The target is the [ribosomal protein bS18]-alanine N-acetyltransferase from Erysipelotrichaceae: MIIREMELNDLSEVFEIEKSIFSSYWSISDYRYELIENPYSKYYILEENNRVIGYVGYWITFDIAQITTIGILKEYQGKGYSNNLMKKVIEDVNKSKCENISLEVRVSNKTAISLYEKYGFQIVNIRKSYYSDNHEDAYLMVKPLGENL

The starting design is an 84-residue minibinder: QFARLNELDYRYWRRLAKLWKEVKKLLEEASPEEVEAIREYLEEEALAIKGSYEGDPEFIERLLRHMFRQFEREARRYARERAQ

Predicted structure:
């Protein structure tokens, strides 16, 4: 198992995962912009046996970090790989001067919510009808980084 | 299906990030007299972006609060460095 920076050559595999796990998915051109044009973004892939099986992306803008996406290929879900991706993001952001890390997650995704609570994220708000596929609400979850105020 | 920023918020965060990049460059090169004009530019552009946003107002307002807080920190830091 390897975590490494996402590269343009990964995008076809990333897009296949994206389409398979999200009903409202980002385009390849959005991912290309993130890798080439967005100076505030960082993207990693999770590789197993030379296969891209997952990815994570985040931004650091102003004084906050935002997890923009986490995806894991369905047959690799429930095996602890999400912990590896979460640890990588938190390690990176802890080296910054950010006040907090935030993310949005479906209110129905109890497993993901429990994972984020384990890493110190707290539900702070509800984003009504946030996901366009089924009009499901999202929780806004925030992990305080909590120093140098 | 773990975490996902929706497409509307992705696009608007991206627009604010582009504005912020421009403003940081202006502030870095600014004389002290120019800082207020740059602040007014940031306010005007940020309000235009917010005014077109049809999503959750708390999202865009939160981003703007962080952006302006960071602007004031950068402006103060630069002023201190010049005084030395």
């Amino acid at each position: 198992m390897i975590i490494r920076e996402m590269e343009l050559n990964d995008l076809s595999e990333v897009f296949e995962i994206e389409k398979s796990i999200f009903s409202s998915y980002w385009s390849i051109s959005d991912y290309r912009y993130e890798l080439i044009e967005n100076p505030y973004s960082k993207y990693y892939i999770l590789e197993e046996n030379n296969r891209v099986i997952g990815y994570v992306g985040y931004w650091i803008t102003f004084d906050i970090a935002q997890i923009t996406t986490i995806g894991i290929l369905k047959e690799y879900q429930g095996k602890g790989y999400s912990n590896n991706l979460m640890k990588k993001v938190i390690e990176d952001v802890n080296k910054s001067k950010c006040e907090n890390i935030s993310l949005e997650v479906r209110v129905s995704n109890k497993t993901a919510i429990s994972l984020y609570e384990k890493y110190g994220f707290q539900i702070v708000n509800i984003r009504k009808s946030y996901y366009s596929d089924n009009h499901e609400d999202a929780y806004l979850m925030v992990k305080p980084l909590g120093e140098n105020l | 299906q773990f975490a996902r920023l929706n497409e509307l918020d992705y696009r608007y965060w991206r627009r604010l990030a582009k504005l912020w990049k421009e403003v940081k460059k202006l502030l870095e090169e600014a004389s002290p007299e120019e800082v207020e004009a740059i602040r007014e530019y940031l306010e005007e552009e940020a309000l235009a972006i917010k005014g077109s946003y049809e999503g959750d107002p708390e999202f865009i307002e939160r981003l703007l609060r962080h952006m302006f807080r960071q602007f004031e920190r950068e402006a103060r830091r630069y002023a201190r460095e010049r005084a030395q």

The site combines strands, helices and loops rich in aromatic side chains. The binder's N-terminal loop forms backbone hydrogen bonds with target Thr68, Ile70 and Glu104. Its first helix crosses target Trp26, Trp59 and Tyr40, and its third helix lies against target Phe62, Ile64 and Arg127. All structures and outcomes here come from comparing computed models, and none is measured.

The first mutant carries Ala3 to Arg, Arg14 to Tyr and His66 to Trp. Under these substitutions, predicted binding is much worse, and no reliable placement emerges. In the starting design, Ala3 sits against target Ile70, Arg14 forms a salt bridge with target Asp30, and His66 touches target Phe62. Crowding or the lost charge pair could be responsible.

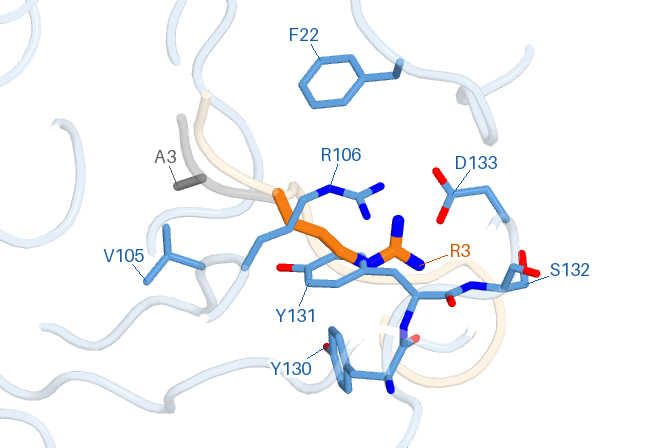
Ala3 to Arg, laid onto the earlier pose near target Phe22, Arg106 and Tyr131, with the old side chain gray, the new one orange and target residues blue. Here and below, any dashes link polar atoms that lie close in one sampled model; a bond that most other predictions lack is treated as absent in the text.

Next come Phe2 to Gly, Ala17 to Ile and Phe68 to Met. Predicted binding strength seems higher than for the starting design. Gly2 gives up the ring's packing around target Ile70 and Ile72 but forms a backbone hydrogen bond with Ile70, and binder Ala3 gains packing on target Leu103 and Tyr116. In the first helix, Ile17 keeps target Tyr40 and also reaches target Trp59 and Thr61. Position 68 has no lasting contact either way. A closer-fitting loop and a better-filled hydrophobic patch may both help. This mutant becomes the current lead.

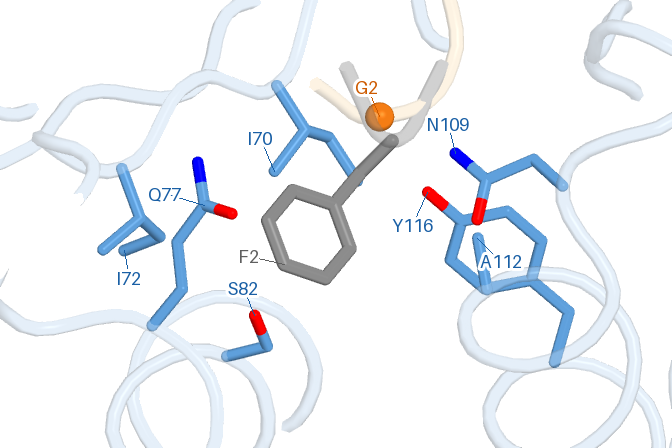
Phe2 to Gly, with target Ile70, Ile72, Gln77 and Tyr116.

Owing to Gln1 to Trp, Arg4 to Ala and Leu16 to Ile, the modelled complex weakens. Ala4 keeps its backbone bonds but loses the salt bridge to target Glu18 and the packing on target Phe22, Trp26 and Tyr131. Trp1 leaves target Phe22 for a patch around Gln77 and Leu115, while position 16 still touches target Phe62. The new packing apparently fails to repay the losses.

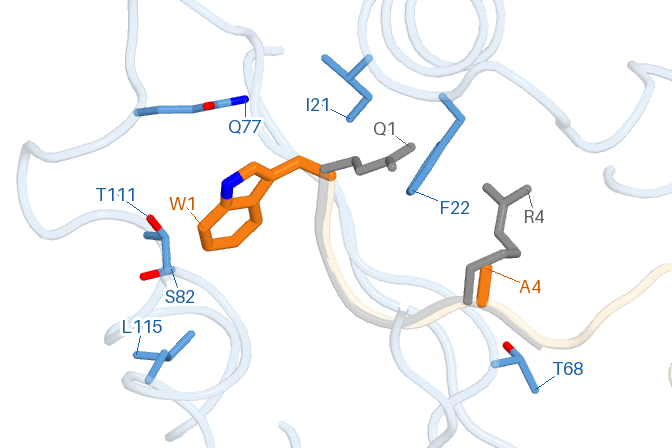
Gln1 to Trp and Arg4 to Ala, with target Phe22, Gln77 and Leu115.

Under Asn6 to Met, Lys18 to Pro and Asp56 to Arg, predicted binding is much worse, with no trustworthy pose. Asn6 normally hydrogen bonds to target Tyr130. Lys18 has no steady contact, but proline tends to break a helix, and Arg56 puts a positive charge where aspartate paired with target Arg127.

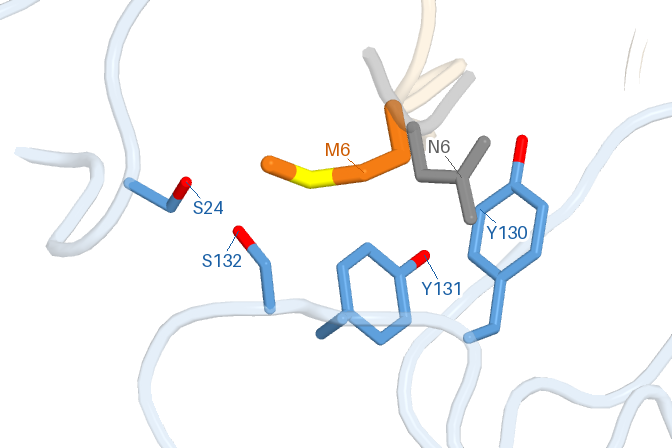
Asn6 to Met, with target Ser24, Tyr130 and Tyr131.

For the mutant with Arg4 to Asn, Trp13 to Ser and Lys18 to Asn, predicted binding strength seems level with the current lead, which stays. Asn4 loses the salt bridge but keeps its backbone bonds and packs on target Phe22 and Thr69. Ser13 retains only target Trp59, and Asn18 gains a hydrogen bond to target Tyr33. The contacts do not readily explain this tolerance, but neither large side chain appears indispensable.

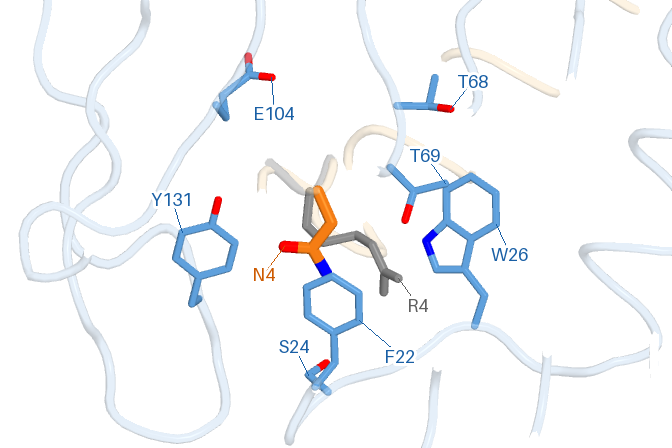
Arg4 to Asn, with target Phe22, Trp26, Thr69 and Glu104.

Owing to Asp9 to Trp, Arg14 to Met and Leu16 to Tyr, the modelled complex weakens sharply and its arrangement becomes uncertain. Two salt bridges lose their binder partners: Asp9 paired with target Arg127, and Arg14 with target Asp30. That may matter more than the larger side chain beside target Phe62.

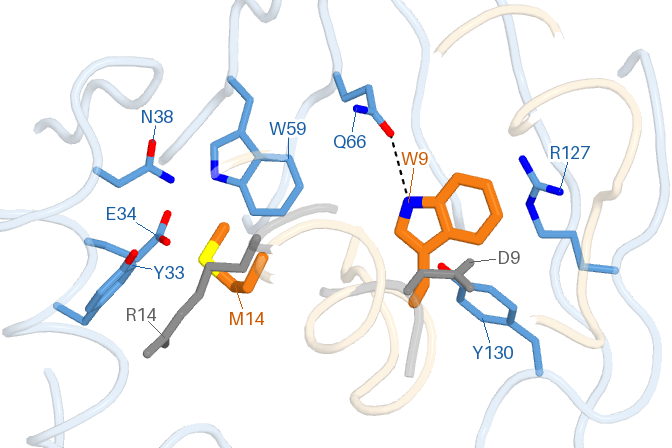
Asp9 to Trp and Arg14 to Met, with target Tyr33, Arg127 and Tyr130.

Under Asn6 to Ser and Met67 to Ser, predicted binding is much worse. Ser6 still packs on target Tyr130, with one hydrogen bond lost. Ser67 only grazes target Phe62, and binder Leu16 loses that ring too. Uncovering this aromatic surface is a plausible cost, since serine offers little hydrophobic area.

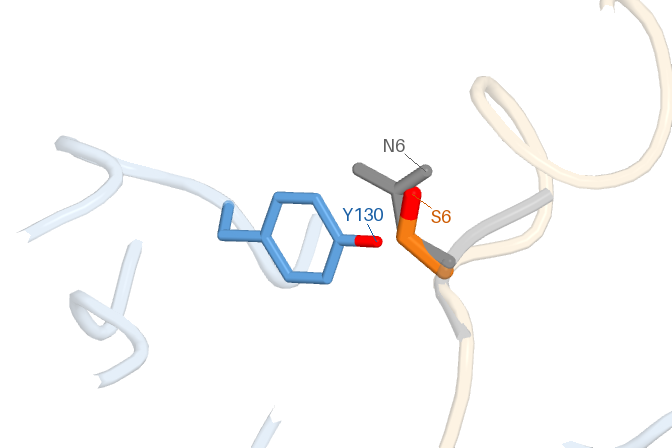
Asn6 to Ser, beside target Tyr130.

With Tyr10 to Arg and Arg62 to Asn, predicted binding strength seems about equal to that of the current lead, which is retained. Arg10 still packs on target Trp26 and Trp59, and trades a hydrogen bond with target Glu34 for a salt bridge with target Asp30. Arginine's long stem and charged tip suit aromatic rings bordered by acids. Asn62 largely withdraws from target Ile64, so a gain and a loss may cancel.

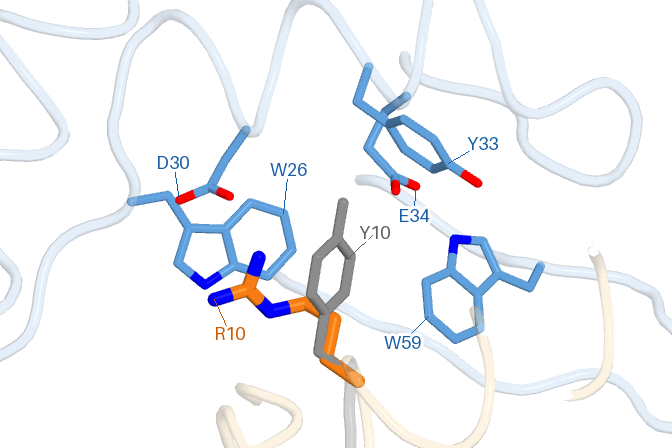
Tyr10 to Arg, with target Trp26, Asp30, Glu34 and Trp59.

Owing to Ala3 to Val, Arg14 to Tyr and Lys18 to Pro, the predicted complex weakens greatly and has no dependable pose. Valine may be too wide for the space between target Ile70, Leu103 and Tyr116, but the missing salt bridge and the helical proline are equally suspect.

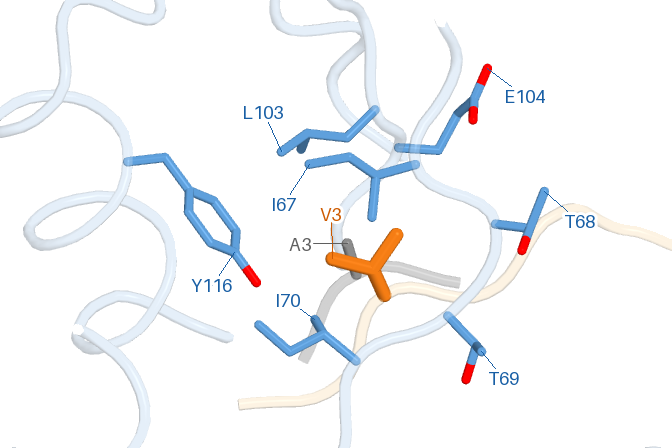
Ala3 to Val, with target Ile70, Leu103 and Tyr116.

Under Arg4 to Lys, Leu5 to Glu and Leu63 to Met, predicted binding is much worse, and the binder cannot be placed with confidence. Lysine preserves the charge, and Leu63 lies at the fringe of the interface. Glu5 is the likeliest problem, introducing an acid where leucine rested on target Trp59 and Thr68.

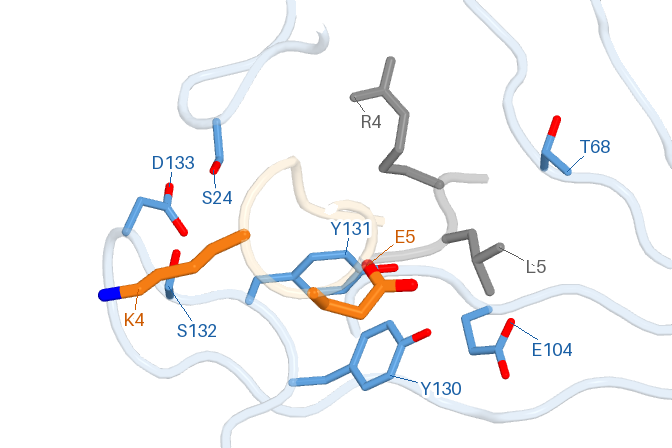
Arg4 to Lys and Leu5 to Glu, laid onto the earlier pose near target Thr68, Glu104 and Tyr131.

For Asn6 to Leu with Lys24 to Ile, predicted binding strength seems lower than for the current lead. Leu6 adds packing on target Tyr131 but cannot make the side-chain hydrogen bond to target Tyr130. Ile24 loses a marginal contact with target Tyr40. Binder Gln1, Ala3 and Arg4 also shed contacts, suggesting a slightly unsettled loop.

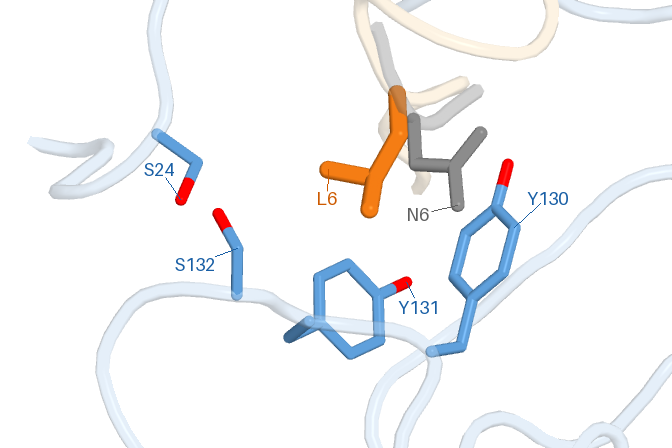
Asn6 to Leu, with target Ser24, Tyr130 and Tyr131.

Owing to Arg4 to Tyr, Tyr10 to Asp and Arg14 to Trp, the modelled complex weakens severely, leaving no credible pose. Both arginines faced target acids, Glu18 and Asp30, and the new aspartate would sit near target Asp30 and Glu34. The mutant probably matches this acidic surface poorly.

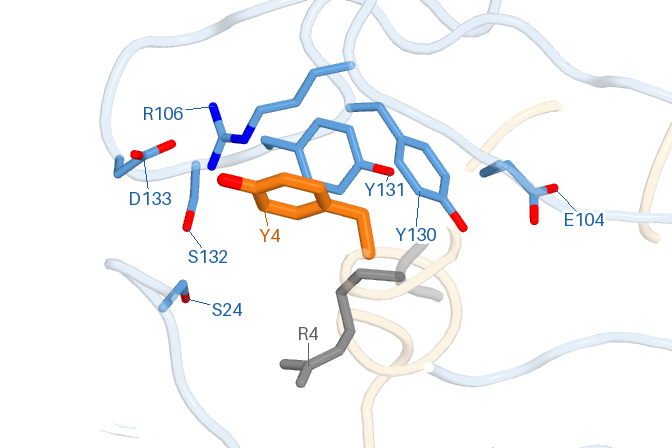
Arg4 to Tyr, laid onto the earlier pose near target Ser24, Glu104 and Tyr131.

Under Leu5 to Asn and Trp20 to Tyr, predicted binding is much worse. Asn5 keeps the backbone bond to target Thr68 but no longer covers target Trp59, whereas Tyr20 preserves the packing on target Phe62. This points toward a need for a hydrophobic side chain at position 5.

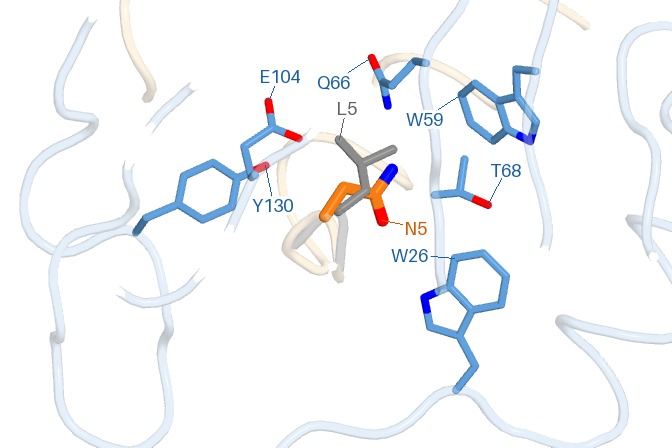
Leu5 to Asn, with target Trp26, Trp59 and Thr68.

With Gln1 to Tyr and Asp56 to Thr, predicted binding strength seems below that of the current lead. Like tryptophan earlier, Tyr1 abandons target Phe22 and Arg106 for Gln77. Thr56 reduces the salt bridge with target Arg127 to a hydrogen bond and packing. Either change could explain the decline.

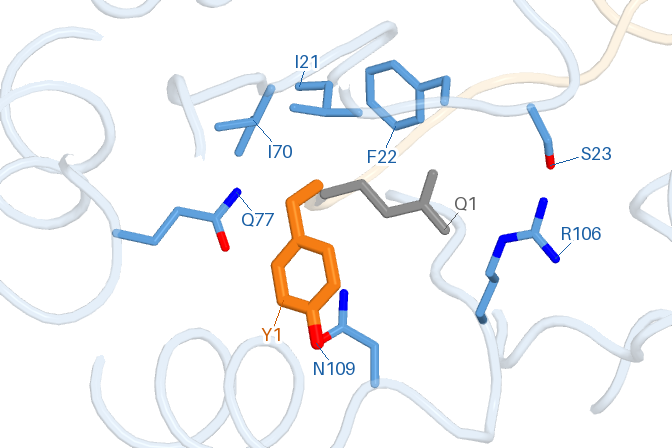
Gln1 to Tyr, with target Phe22, Gln77, Arg106 and Asn109.

Owing to Asn6 to Arg, Arg14 to Tyr and Ile17 to Leu, the predicted complex weakens markedly. Arg6 maintains the bonds to target Tyr130, and Leu17 keeps its packing and adds target Phe62. Tyr14 hydrogen bonds to target Tyr33 but cannot pair with Asp30, and binder Asp9 loses target Arg127. The missing salt bridges offer the simplest explanation.

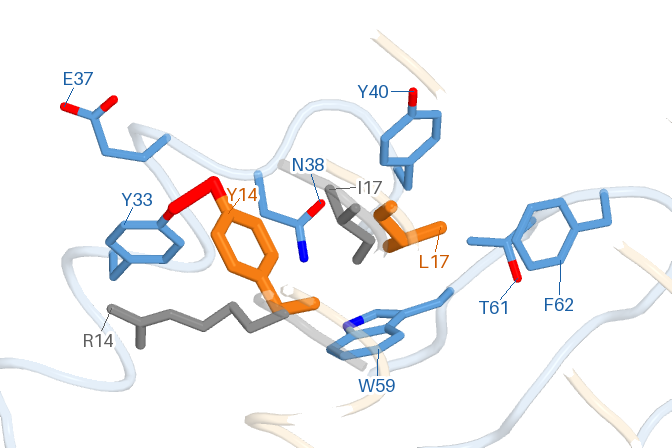
Ile17 to Leu and Arg14 to Tyr, with target Tyr33, Tyr40, Trp59 and Phe62.

Under Ala3 to Asp, Leu5 to Ala and Tyr10 to Ile, predicted binding is much worse. Asp3 leaves its hydrophobic niche to pair with target Arg106, Ala5 loses target Trp59, and Ile10 loses target Asp30 and Glu34. Backbone bonds from binder Gly2 and Arg4 also disappear, so the new salt bridge seems to come at the expense of the loop's fit.

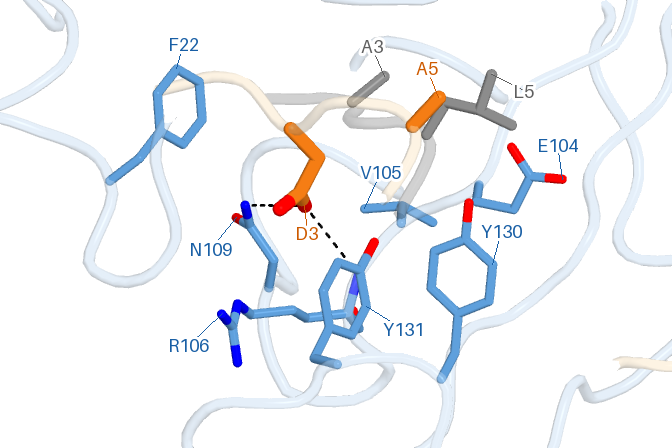
Ala3 to Asp and Leu5 to Ala, with target Glu104, Val105 and Arg106.

For Asn6 to Ser, Tyr10 to Arg and Leu64 to Ile, predicted binding strength seems higher than for the current lead. Ser6 stays on target Tyr130, Arg10 again pairs with target Asp30, and Ile64 makes no steady contact. Binder Trp13 shifts from target Ile64 and Gln66 toward Asn38 and Tyr40. No substitution can take sole credit, but the result suggests that Ser67 and Asn62 held back the earlier mutants containing Ser6 and Arg10. All three substitutions pass into the new lead.

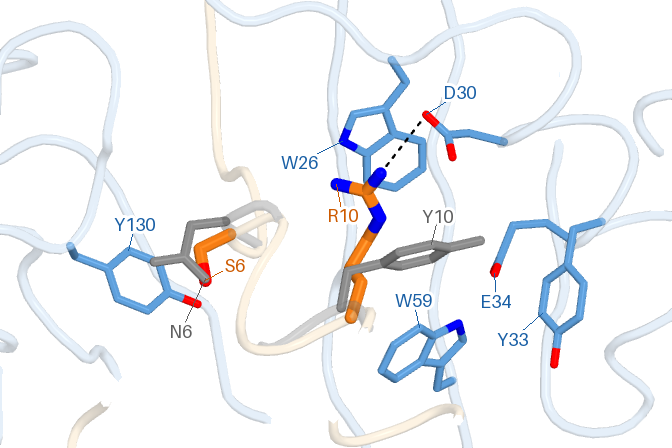
Tyr10 to Arg and Asn6 to Ser, with target Trp26, Asp30, Trp59 and Tyr130.

Owing to Ala3 to Ser and Gln70 to Ser, the modelled complex weakens substantially. Ser3 adds hydrogen bonds to target Glu104 and Tyr116 but loses packing on target Ile70 and Leu103, and binder Gly2 loses its backbone bond. Ser70 still touches target Phe62. Even a hydroxyl may be enough to disturb the niche at position 3.

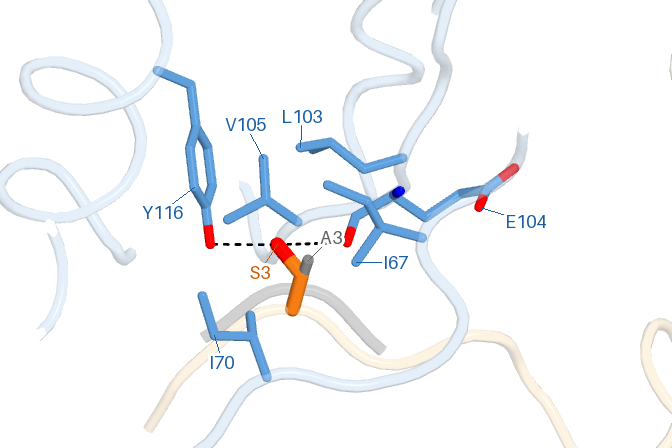
Ala3 to Ser, with target Ile70, Leu103, Glu104 and Tyr116.

Under Trp13 to Tyr and Phe59 to Trp, predicted binding is better. Tyr13 gives up target Tyr40 but keeps target Trp59 and Thr61, adding a hydrogen bond to target Asn38. The binder's new Trp59 still packs on target Arg127 and now hydrogen bonds to target Gln66. Each ring supplies both packing and a polar group, which plausibly suits these mixed surfaces. Both substitutions are kept.

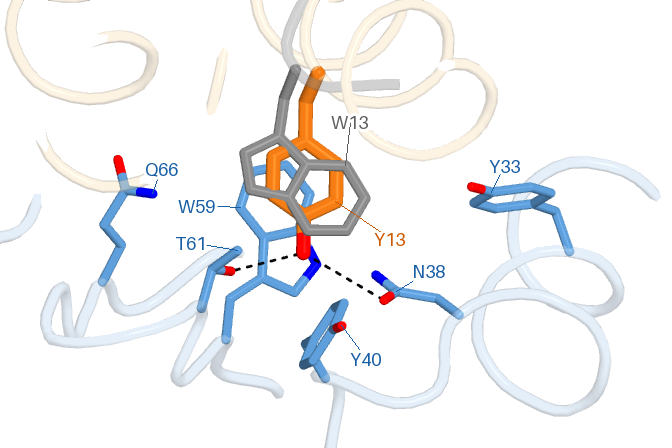
Trp13 to Tyr, with target Asn38, Tyr40, Trp59 and Thr61.

This mutant is the best design overall, with a confidently modelled interface and predicted binding far better than at the start. It carries Gly2, Ser6, Arg10, Tyr13, Ile17, Trp59, Ile64 and Met68.

Its sequence is: QGARLSELDRRYYRRLIKLWKEVKKLLEEASPEEVEAIREYLEEEALAIKGSYEGDPEWIERLIRHMMRQFEREARRYARERAQ

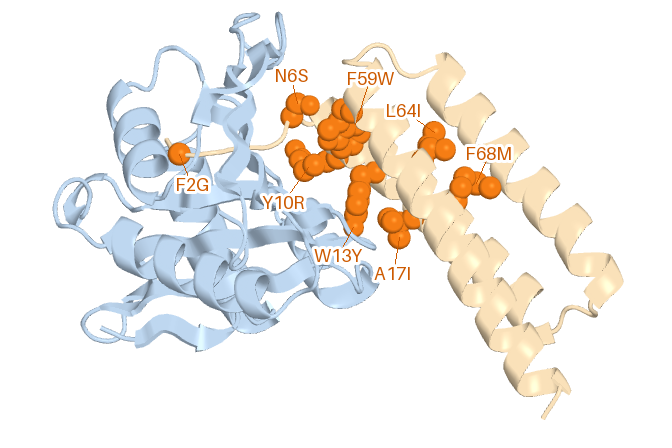
The final complex, with the target pale blue, the binder pale orange and side chains that differ from the start as orange spheres.

Because substitutions came in groups, the preferences at single positions remain inferences. The predictions favor an N-terminal loop that keeps its backbone bonds to the target, with Gly2, a small nonpolar Ala3 against target Ile70, Leu103 and Tyr116, and Leu5 covering target Trp59. Arg4 makes extensive contacts, although asparagine is tolerated in one combination, and position 6 accepts serine or asparagine beside target Tyr130.

Along the helices and the loop before the third, the models favor Arg10 and Arg14 facing target Asp30, and Asp9 and Asp56 facing target Arg127. They also favor hydrogen-bonding aromatics at binder positions 13 and 59, Ile17 against target Tyr40, and hydrophobic cover for target Phe62 from Trp20 and Met67. They discourage larger or polar residues at position 3, small or polar ones at 5, aromatics at 1, loss of the charge at 14, and proline within the first helix.